Minibinder design against a CMP/dCMP-type deaminase domain-containing protein

Target sequence: MQAEKDFLRQAYQFGAEKSTDRSTQNGAILVDGSGTVVAWGANHFPEGVAETEERLQRPAKYMYVVHAETESILDAAKRGVKTEGLVMYAPWSACNECAKAIIDSGIAKVVGHKKIMEASYNQWPNSIRVAMDMFKEAGVLYELYEGDIGGVEILFNGKLFQP

Starting binder sequence: SDAARKRRIEIGEAASAKLEELRAKVANGEKLSSDEAMEAHELMKAAYAEVLSPDFDDPALKKKNKDVAIELDKILQENGFGDMQ

Structure prediction before any mutation:
Amino acid sequence: MQAEKDFLRQAYQFGAEKSTDRSTQNGAILVDGSGTVVAWGANHFPEGVAETEERLQRPAKYMYVVHAETESILDAAKRGVKTEGLVMYAPWSACNECAKAIIDSGIAKVVGHKKIMEASYNQWPNSIRVAMDMFKEAGVLYELYEGDIGGVEILFNGKLFQP
Amino acid sequence: SDAARKRRIEIGEAASAKLEELRAKVANGEKLSSDEAMEAHELMKAAYAEVLSPDFDDPALKKKNKDVAIELDKILQENGFGDMQ
Repeated sequence: MQAEKDFLRQAYQFGAEKSTDRSTQNGAILVDGSGTVVAWGANHFPEGVAETEERLQRPAKYMYVVHAETESILDAAKRGVKTEGLVMYAPWSACNECAKAIIDSGIAKVVGHKKIMEASYNQWPNSIRVAMDMFKEAGVLYELYEGDIGGVEILFNGKLFQP
Repeated sequence: SDAARKRRIEIGEAASAKLEELRAKVANGEKLSSDEAMEAHELMKAAYAEVLSPDFDDPALKKKNKDVAIELDKILQENGFGDMQ
């Protein structure tokens, strides 16, 4: 569906615009049943946590970063938006920790992007597999959009990537 | 404190042992498994978290733990385990 492509592009665009990570820019959006985007997330440090040069570099950044998926859920909480039943568009799918938050927030469906998932050469396959197993057991639908997105460019592992 | 010092030594030693294990595997042409990479990633984070502690007052131990965490990150990146999402 063309709407899924457009929502994935919006998620990518938010990550490219708002992520402060100098290696990988990721984004996520939450969409309600009317097709309205109601919450957003990008990987960055929590609000008010200083993004010093030392902290933004590996490996320090791993101690401070909030993942885009988790931030979108927390953004909904800050906005007073009910997360039960929402659809998450998150191009580069959740690690096992974000999967827990997705499930327990009541999100009904996650739409990822096959191209970026396939570009993740051997990156963290067991964490992703555990996440997918949990989604299946909890009844969270997981879907990968196949095809190019276009109209956006992100950093992915220190390199420009065109989804 | 004595407990904090012992924990920092133990974490640094565990991270160093993992680093040497991974280096040996890479030198032998072996691929790192996802389980091994996850273990190394967690040890890297544990070692670096102690470096960030405001009461870490042993500069030599601090440097050793910081350096091993940086080297674990490097070997992970070089072997296909990039940014974790």

All structures and binding outcomes described here were predicted by computation rather than measured.

The first mutant was D73->S/Q77->W, in helix 3 of the binder, where both original residues packed against target R58. The pair was predicted to improve binding and became the parent sequence, the best design so far and the base for further mutations. S73 rested on target P59, W77 lay against target R58 and N157, and binder Y48 gained a hydrogen bond to target E54. An indole offers arginine a broad face to lie on, which may have helped, but the two mutations were not separated.

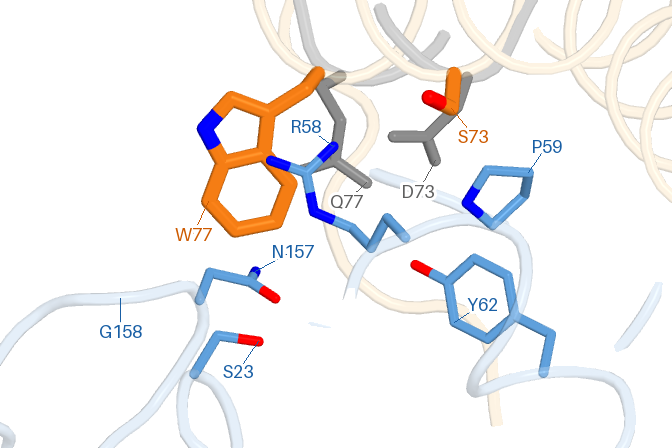
D73->S/Q77->W near target R58, P59 and N157, with old side chains in gray, new ones in orange and target residues in blue. Here and below, any dashes link polar atoms that lie close in one sampled model; the description keeps to bonds found in a majority of the models.

K66->W replaced a helix 3 lysine that formed a salt bridge with target E54. This mutant was predicted to bind worse and was dropped. The tryptophan still packed on E54, but a neutral ring was probably a poor substitute for a positive charge beside a carboxylate.

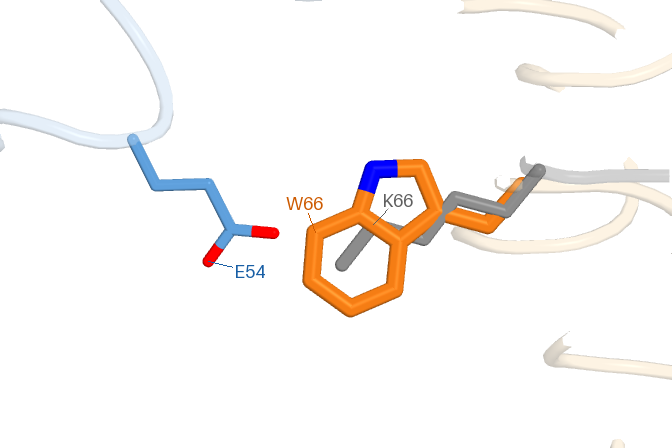
K66->W beside target E54.

M44->Y/M84->W changed two binder methionines: M44 in helix 2 lay on target P59 and Y62, and M84 in the C-terminal loop lay on target W124. Together the mutations were predicted to diminish binding, and neither was kept. Y44 held the same partners, and W84 reached target Y62 and S127 as well as W124, but binder H41 and D83 lost their packing on Y62. The larger rings may have crowded that tyrosine, though either could have been responsible.

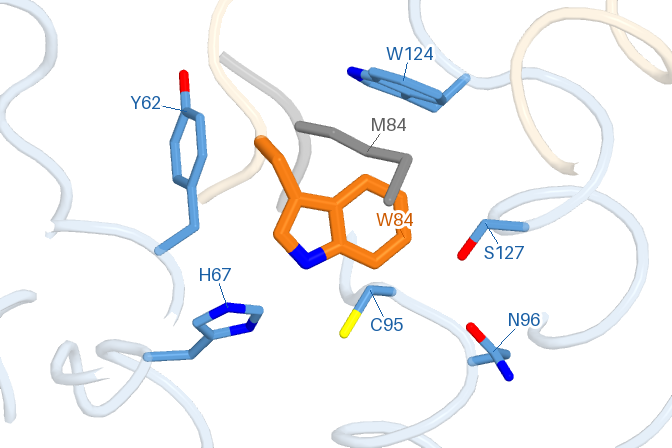
M84->W among target Y62, W124 and S127.

K66->P again altered the lysine paired with target E54. Proline was predicted to impair binding, so K66 stayed. P66 made no lasting target contact, and binder Y48 and L52 lost their contacts with target E54 and Y64, respectively. Proline can distort a helix, but the simplest explanation covering both substitutions at this position was the missing salt bridge.

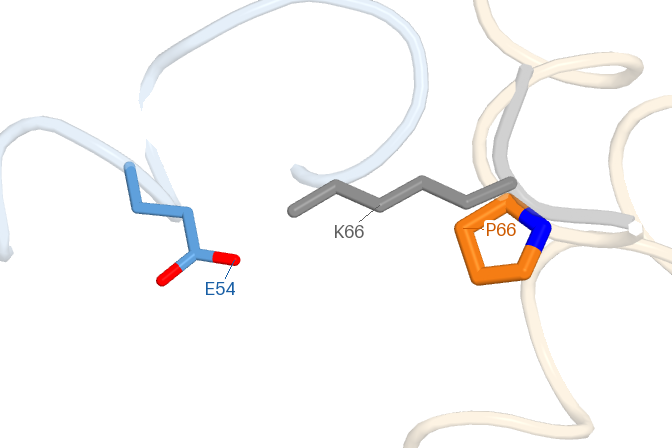
K66->P beside target E54.

S73->D/W77->E put acids in place of the serine on target P59 and the tryptophan on target R58 and N157. The mutant was predicted to bind worse and was set aside. Both acids formed salt bridges with R58, but position 77 no longer reached N157. Exposed ion pairs must compete with water, and these may have been worth less than the surface covered by the indole.

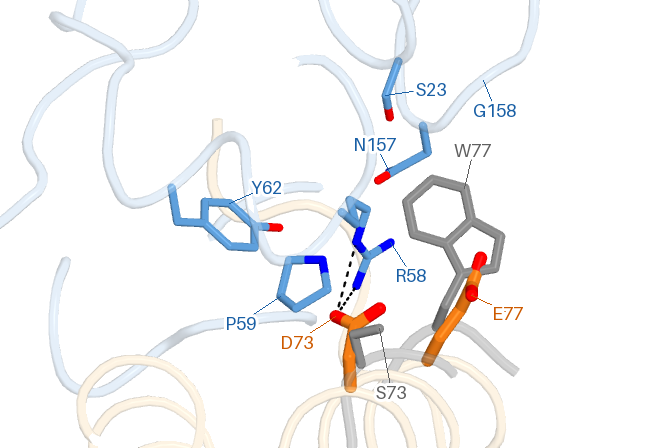
S73->D/W77->E near target R58, P59 and N157.

H41->F/S73->D combined a change to the helix 2 histidine, which packed on target Y62 and W124, with the same replacement of the serine on target P59. Predicted binding was about the same, and the parent sequence was retained. F41 kept both aromatic partners, while D73 added a salt bridge to target R58. Either both mutations mattered little or their effects cancelled. The hydrogen bond from binder Y48 to target E54 also disappeared, suggesting that it was not essential.

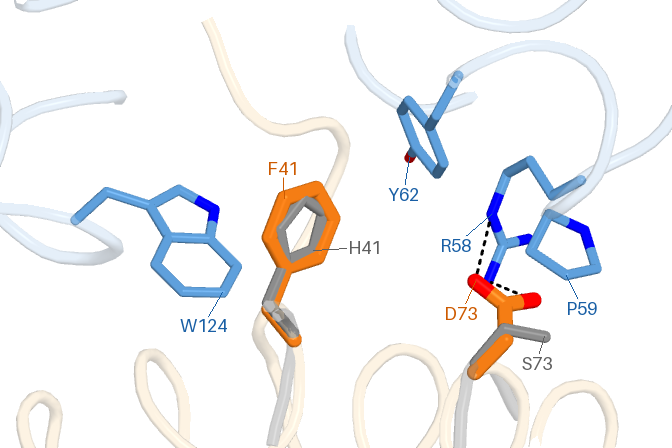
H41->F/S73->D with target R58, P59, Y62 and W124.

A69->V enlarged a helix 3 alanine that only grazed target P59. It was predicted to diminish binding and was not adopted. Valine did pack on P59, but binder Y48 lost its hydrogen bond to target E54 and binder D83 its packing on target Y62. The branched side chain may have nudged the binder out of position, and valine is also less suited to a helix than alanine.

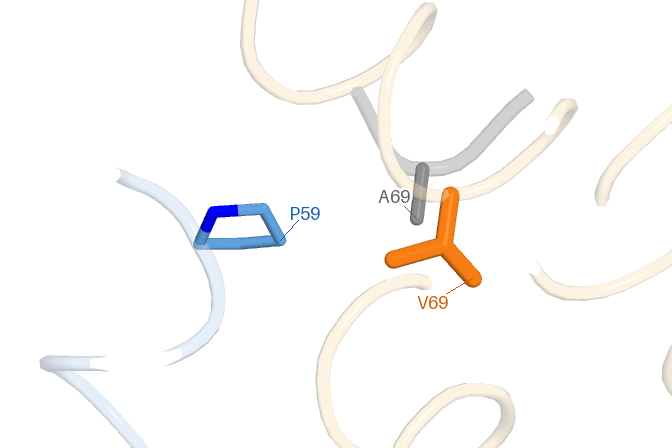
A69->V next to target P59.

A49->S added a hydroxyl to a helix 2 residue at the fringe of target M63. The mutation was predicted to leave binding essentially unchanged, and A49 remained. Serine touched M63 just as lightly, consistent with a peripheral position that accepted either small residue.

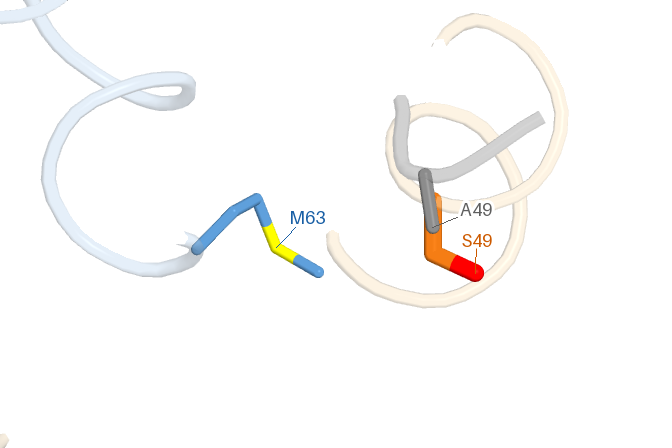
A49->S next to target M63.

Y48->H altered the helix 2 tyrosine that lay across target P59 and A60 and hydrogen-bonded to target E54. Histidine was predicted to impair binding and was discarded. It still packed on P59 and A60 but made no bond to E54. The shorter, more polar ring probably gave up both reach and some of the nonpolar cover that suited this patch.

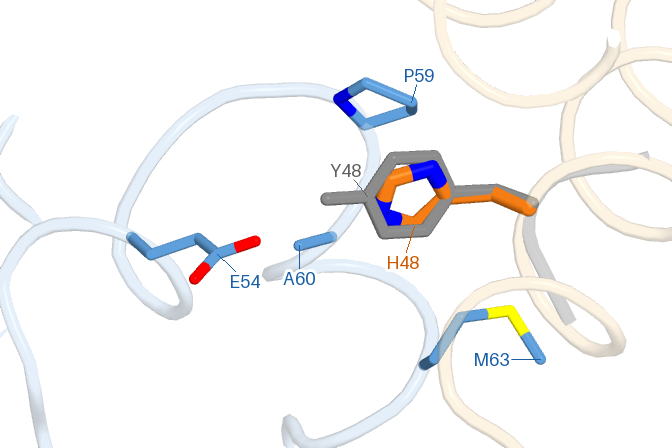
Y48->H with target E54, P59 and A60.

D83->E lengthened a heavily engaged residue in the binder's C-terminal loop. The aspartate hydrogen-bonded to target S23, T24 and Y62, formed a salt bridge with target K61 and made a backbone hydrogen bond with target N157, despite lying near the like charge of target D21. The mutant was predicted to bind worse, so D83 stayed. Glutamate kept the S23, K61 and N157 interactions and added a salt bridge to target R58, but lost the hydrogen bonds to T24 and Y62. The site apparently depended on where the carboxylate sat, and charge alone was not enough.

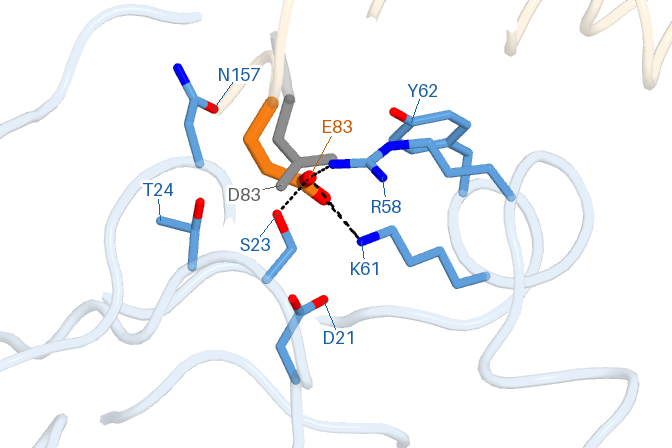
D83->E among target D21, S23, T24, R58, K61, Y62 and N157.

H41->F/K74->N revisited the histidine on target Y62 and W124, this time together with a helix 3 lysine that had no stable target contact. The combination was predicted to boost binding and became the parent sequence. F41 packed on the same two rings, N74 brushed target R58, and binder S73 gained a hydrogen bond to R58. Phenylalanine may have suited its aromatic neighbors, and removing a positive charge near R58 may have eased repulsion. Since H41->F had brought no net gain alongside S73->D and was never tested alone, the credit could not be assigned.

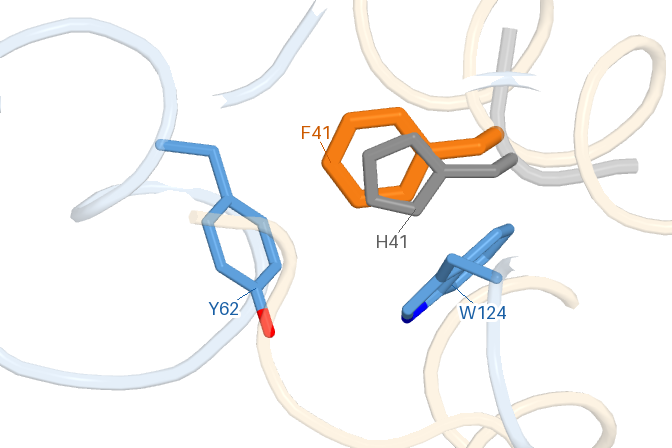
H41->F with target Y62 and W124.

D35->E/L76->Y changed a helix 2 aspartate that hydrogen-bonded to target N126 and a helix 3 leucine in faint contact with target W124. This mutant was predicted to bind far worse and was abandoned. Neither new residue held a steady target contact, binder F41 came away from W124, and binder S73 lost its bond to target R58. Glutamate may have been too long for the N126 bond, or tyrosine may have disturbed the binder's packing near W124; the pair did not distinguish these possibilities.

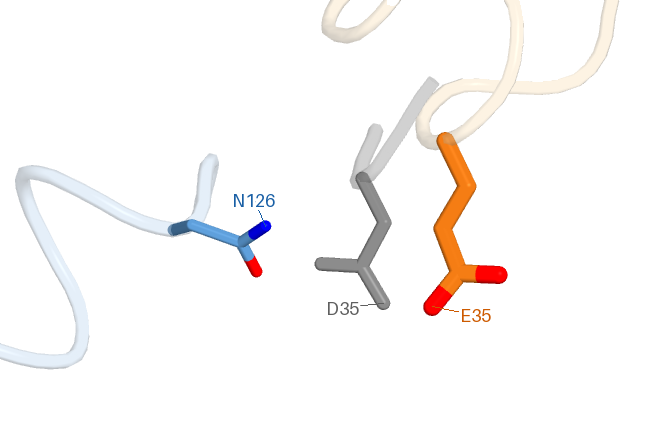
D35->E beside target N126.

M84->P replaced the loop methionine that rested on target W124. Proline was predicted to improve binding and was carried into the parent sequence. It packed on target Y62 as well as W124. Proline fits well against aromatic faces and restricts the backbone, so it may have held the loop in its bound shape. The earlier tryptophan had also reached both rings, in a double mutant predicted to bind worse, which hinted that compactness or rigidity mattered too.

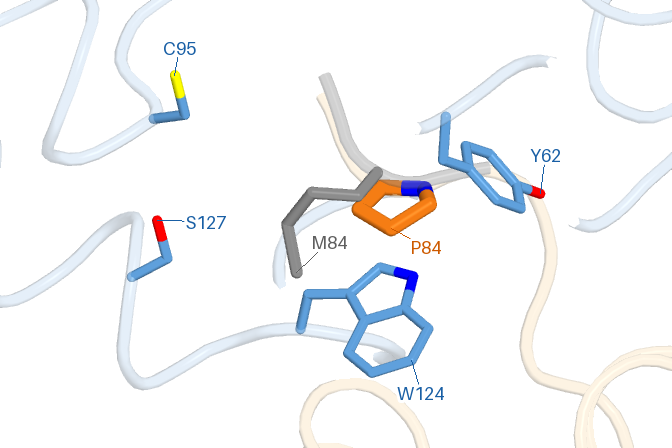
M84->P with target Y62 and W124.

F81->S removed the loop phenylalanine that packed on target Q123 and W124. The change was predicted to impair binding severely, and F81 was kept. The mutant could not be placed on the target with confidence, so its contacts could not be interpreted. The ring had probably anchored the start of the loop against W124, something a small polar side chain could not do.

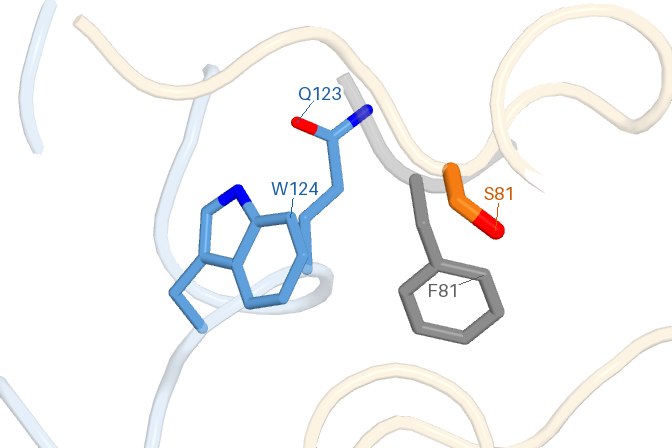
F81->S with target Q123 and W124.

D83->G deleted the side chain that bonded to target S23, T24, Y62 and K61. Glycine was predicted to diminish binding greatly and was rejected. Only the backbone hydrogen bond with target N157 survived at this position, and neighboring binder G82 lost its backbone bonds with target Q123 and W124. Taken with the glutamate result, this suggested that the aspartate both satisfied a polar pocket and positioned the surrounding loop.

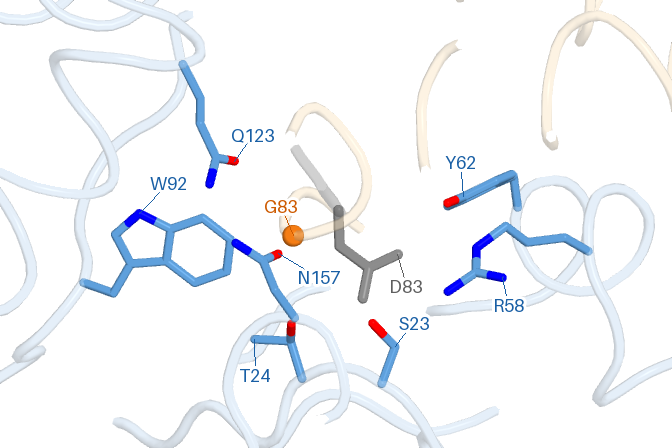
D83->G among target S23, T24, Y62 and N157.

W77->Q/P84->M restored two starting residues, replacing the tryptophan on target S23, R58 and N157 and the proline on target Y62 and W124. The mutant was predicted to bind much worse, and the parent sequence stood. Q77 packed on and hydrogen-bonded to R58 but reached neither S23 nor N157, while M84 touched only W124. The drop was larger than the earlier gain from M84->P alone, suggesting that the tryptophan also made a real contribution.

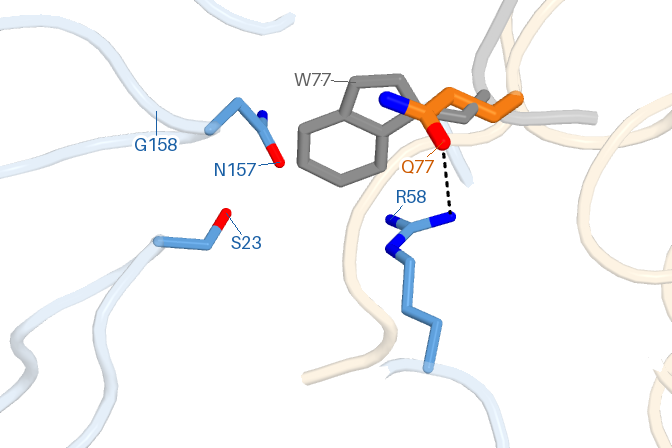
W77->Q near target S23, R58 and N157.

M44->S/Q85->S shortened the helix 2 methionine on target P59 and Y62 and the binder's terminal glutamine. Q85 had packed on target W92, C95 and I128, with a hydrogen bond to target S120 and a backbone bond with target H67. The pair was predicted to impair binding and was not kept. S44 only skimmed P59, and S85 retained just the W92 contact. Serine was probably too short to fill either site, although the share of each in the loss was unknown.

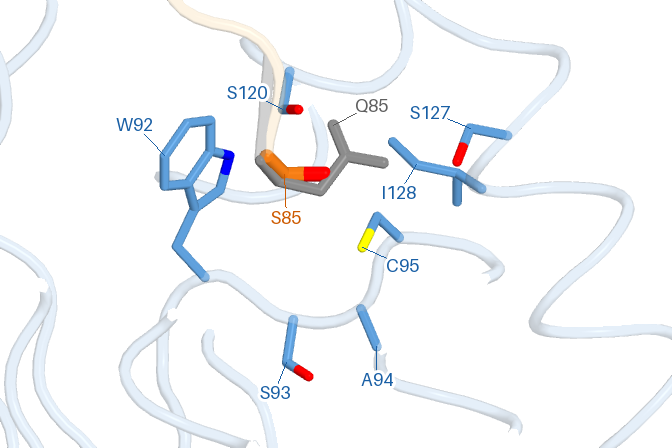
Q85->S among target W92, C95, S120 and I128.

M38->S trimmed a helix 2 methionine that packed on target W124. This mutation was predicted to boost binding and was adopted. Serine made only slight contact with target W124 and N126, and nothing else was gained, so the contacts did not explain the improvement. With binder A37, F41, F81 and P84 already around W124, the flexible methionine may have been unnecessary.

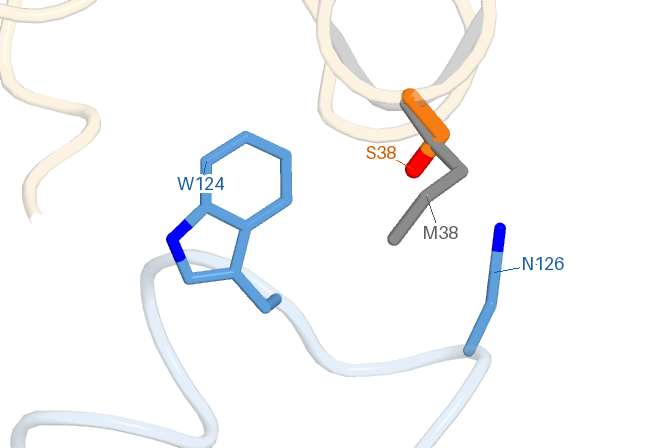
M38->S near target W124 and N126.

That mutant was the best design overall. It carried M38->S/H41->F/D73->S/K74->N/Q77->W/M84->P relative to the starting binder and was predicted to bind far better, with a confidently modelled interface.

Final binder sequence: SDAARKRRIEIGEAASAKLEELRAKVANGEKLSSDEASEAFELMKAAYAEVLSPDFDDPALKKKNKDVAIELSNILWENGFGDPQ

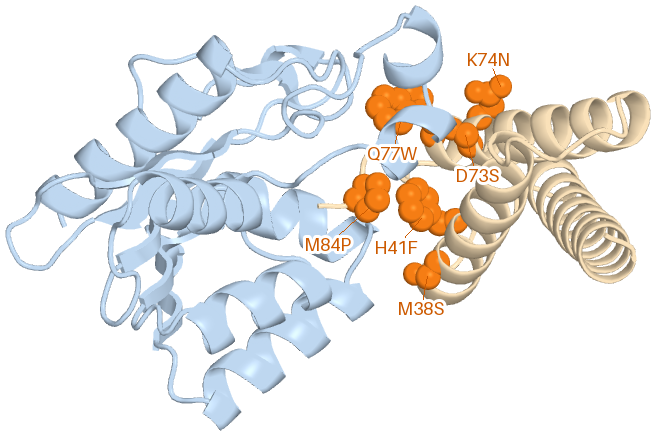
The final complex, with the target in pale blue, the binder in pale orange and side chains that differ from the start as orange spheres.

Overall, the predictions favored a binder that surrounded target Y62 and W124 with well-fitting rings and placed an aspartate in the polar pocket of target S23, T24, K61 and Y62. Binder F81 and D83 had the clearest individual support, followed by the compact, rigid P84. F41 and W77 belonged to favored pairs, with W77 covering target S23, R58 and N157 next to the small S73 and neutral N74. Along the target stretch from E54 to Y62, the predictions favored a positive charge at binder position 66, tyrosine at 48 and alanine at 69, while 38 did better with serine than methionine and 49 accepted alanine or serine. D35, M44, L76 and Q85 were changed only in unfavorable pairs, making them sensible to retain but individually unproven.

The predictions argued against removing the ring at binder position 81, lengthening or deleting the side chain at 83, losing the charge at 66, and adding bulk at 69 or at 44 and 84 together. They also gave no reason to pursue salt bridges with target R58, since no mutant that added one was predicted to bind better.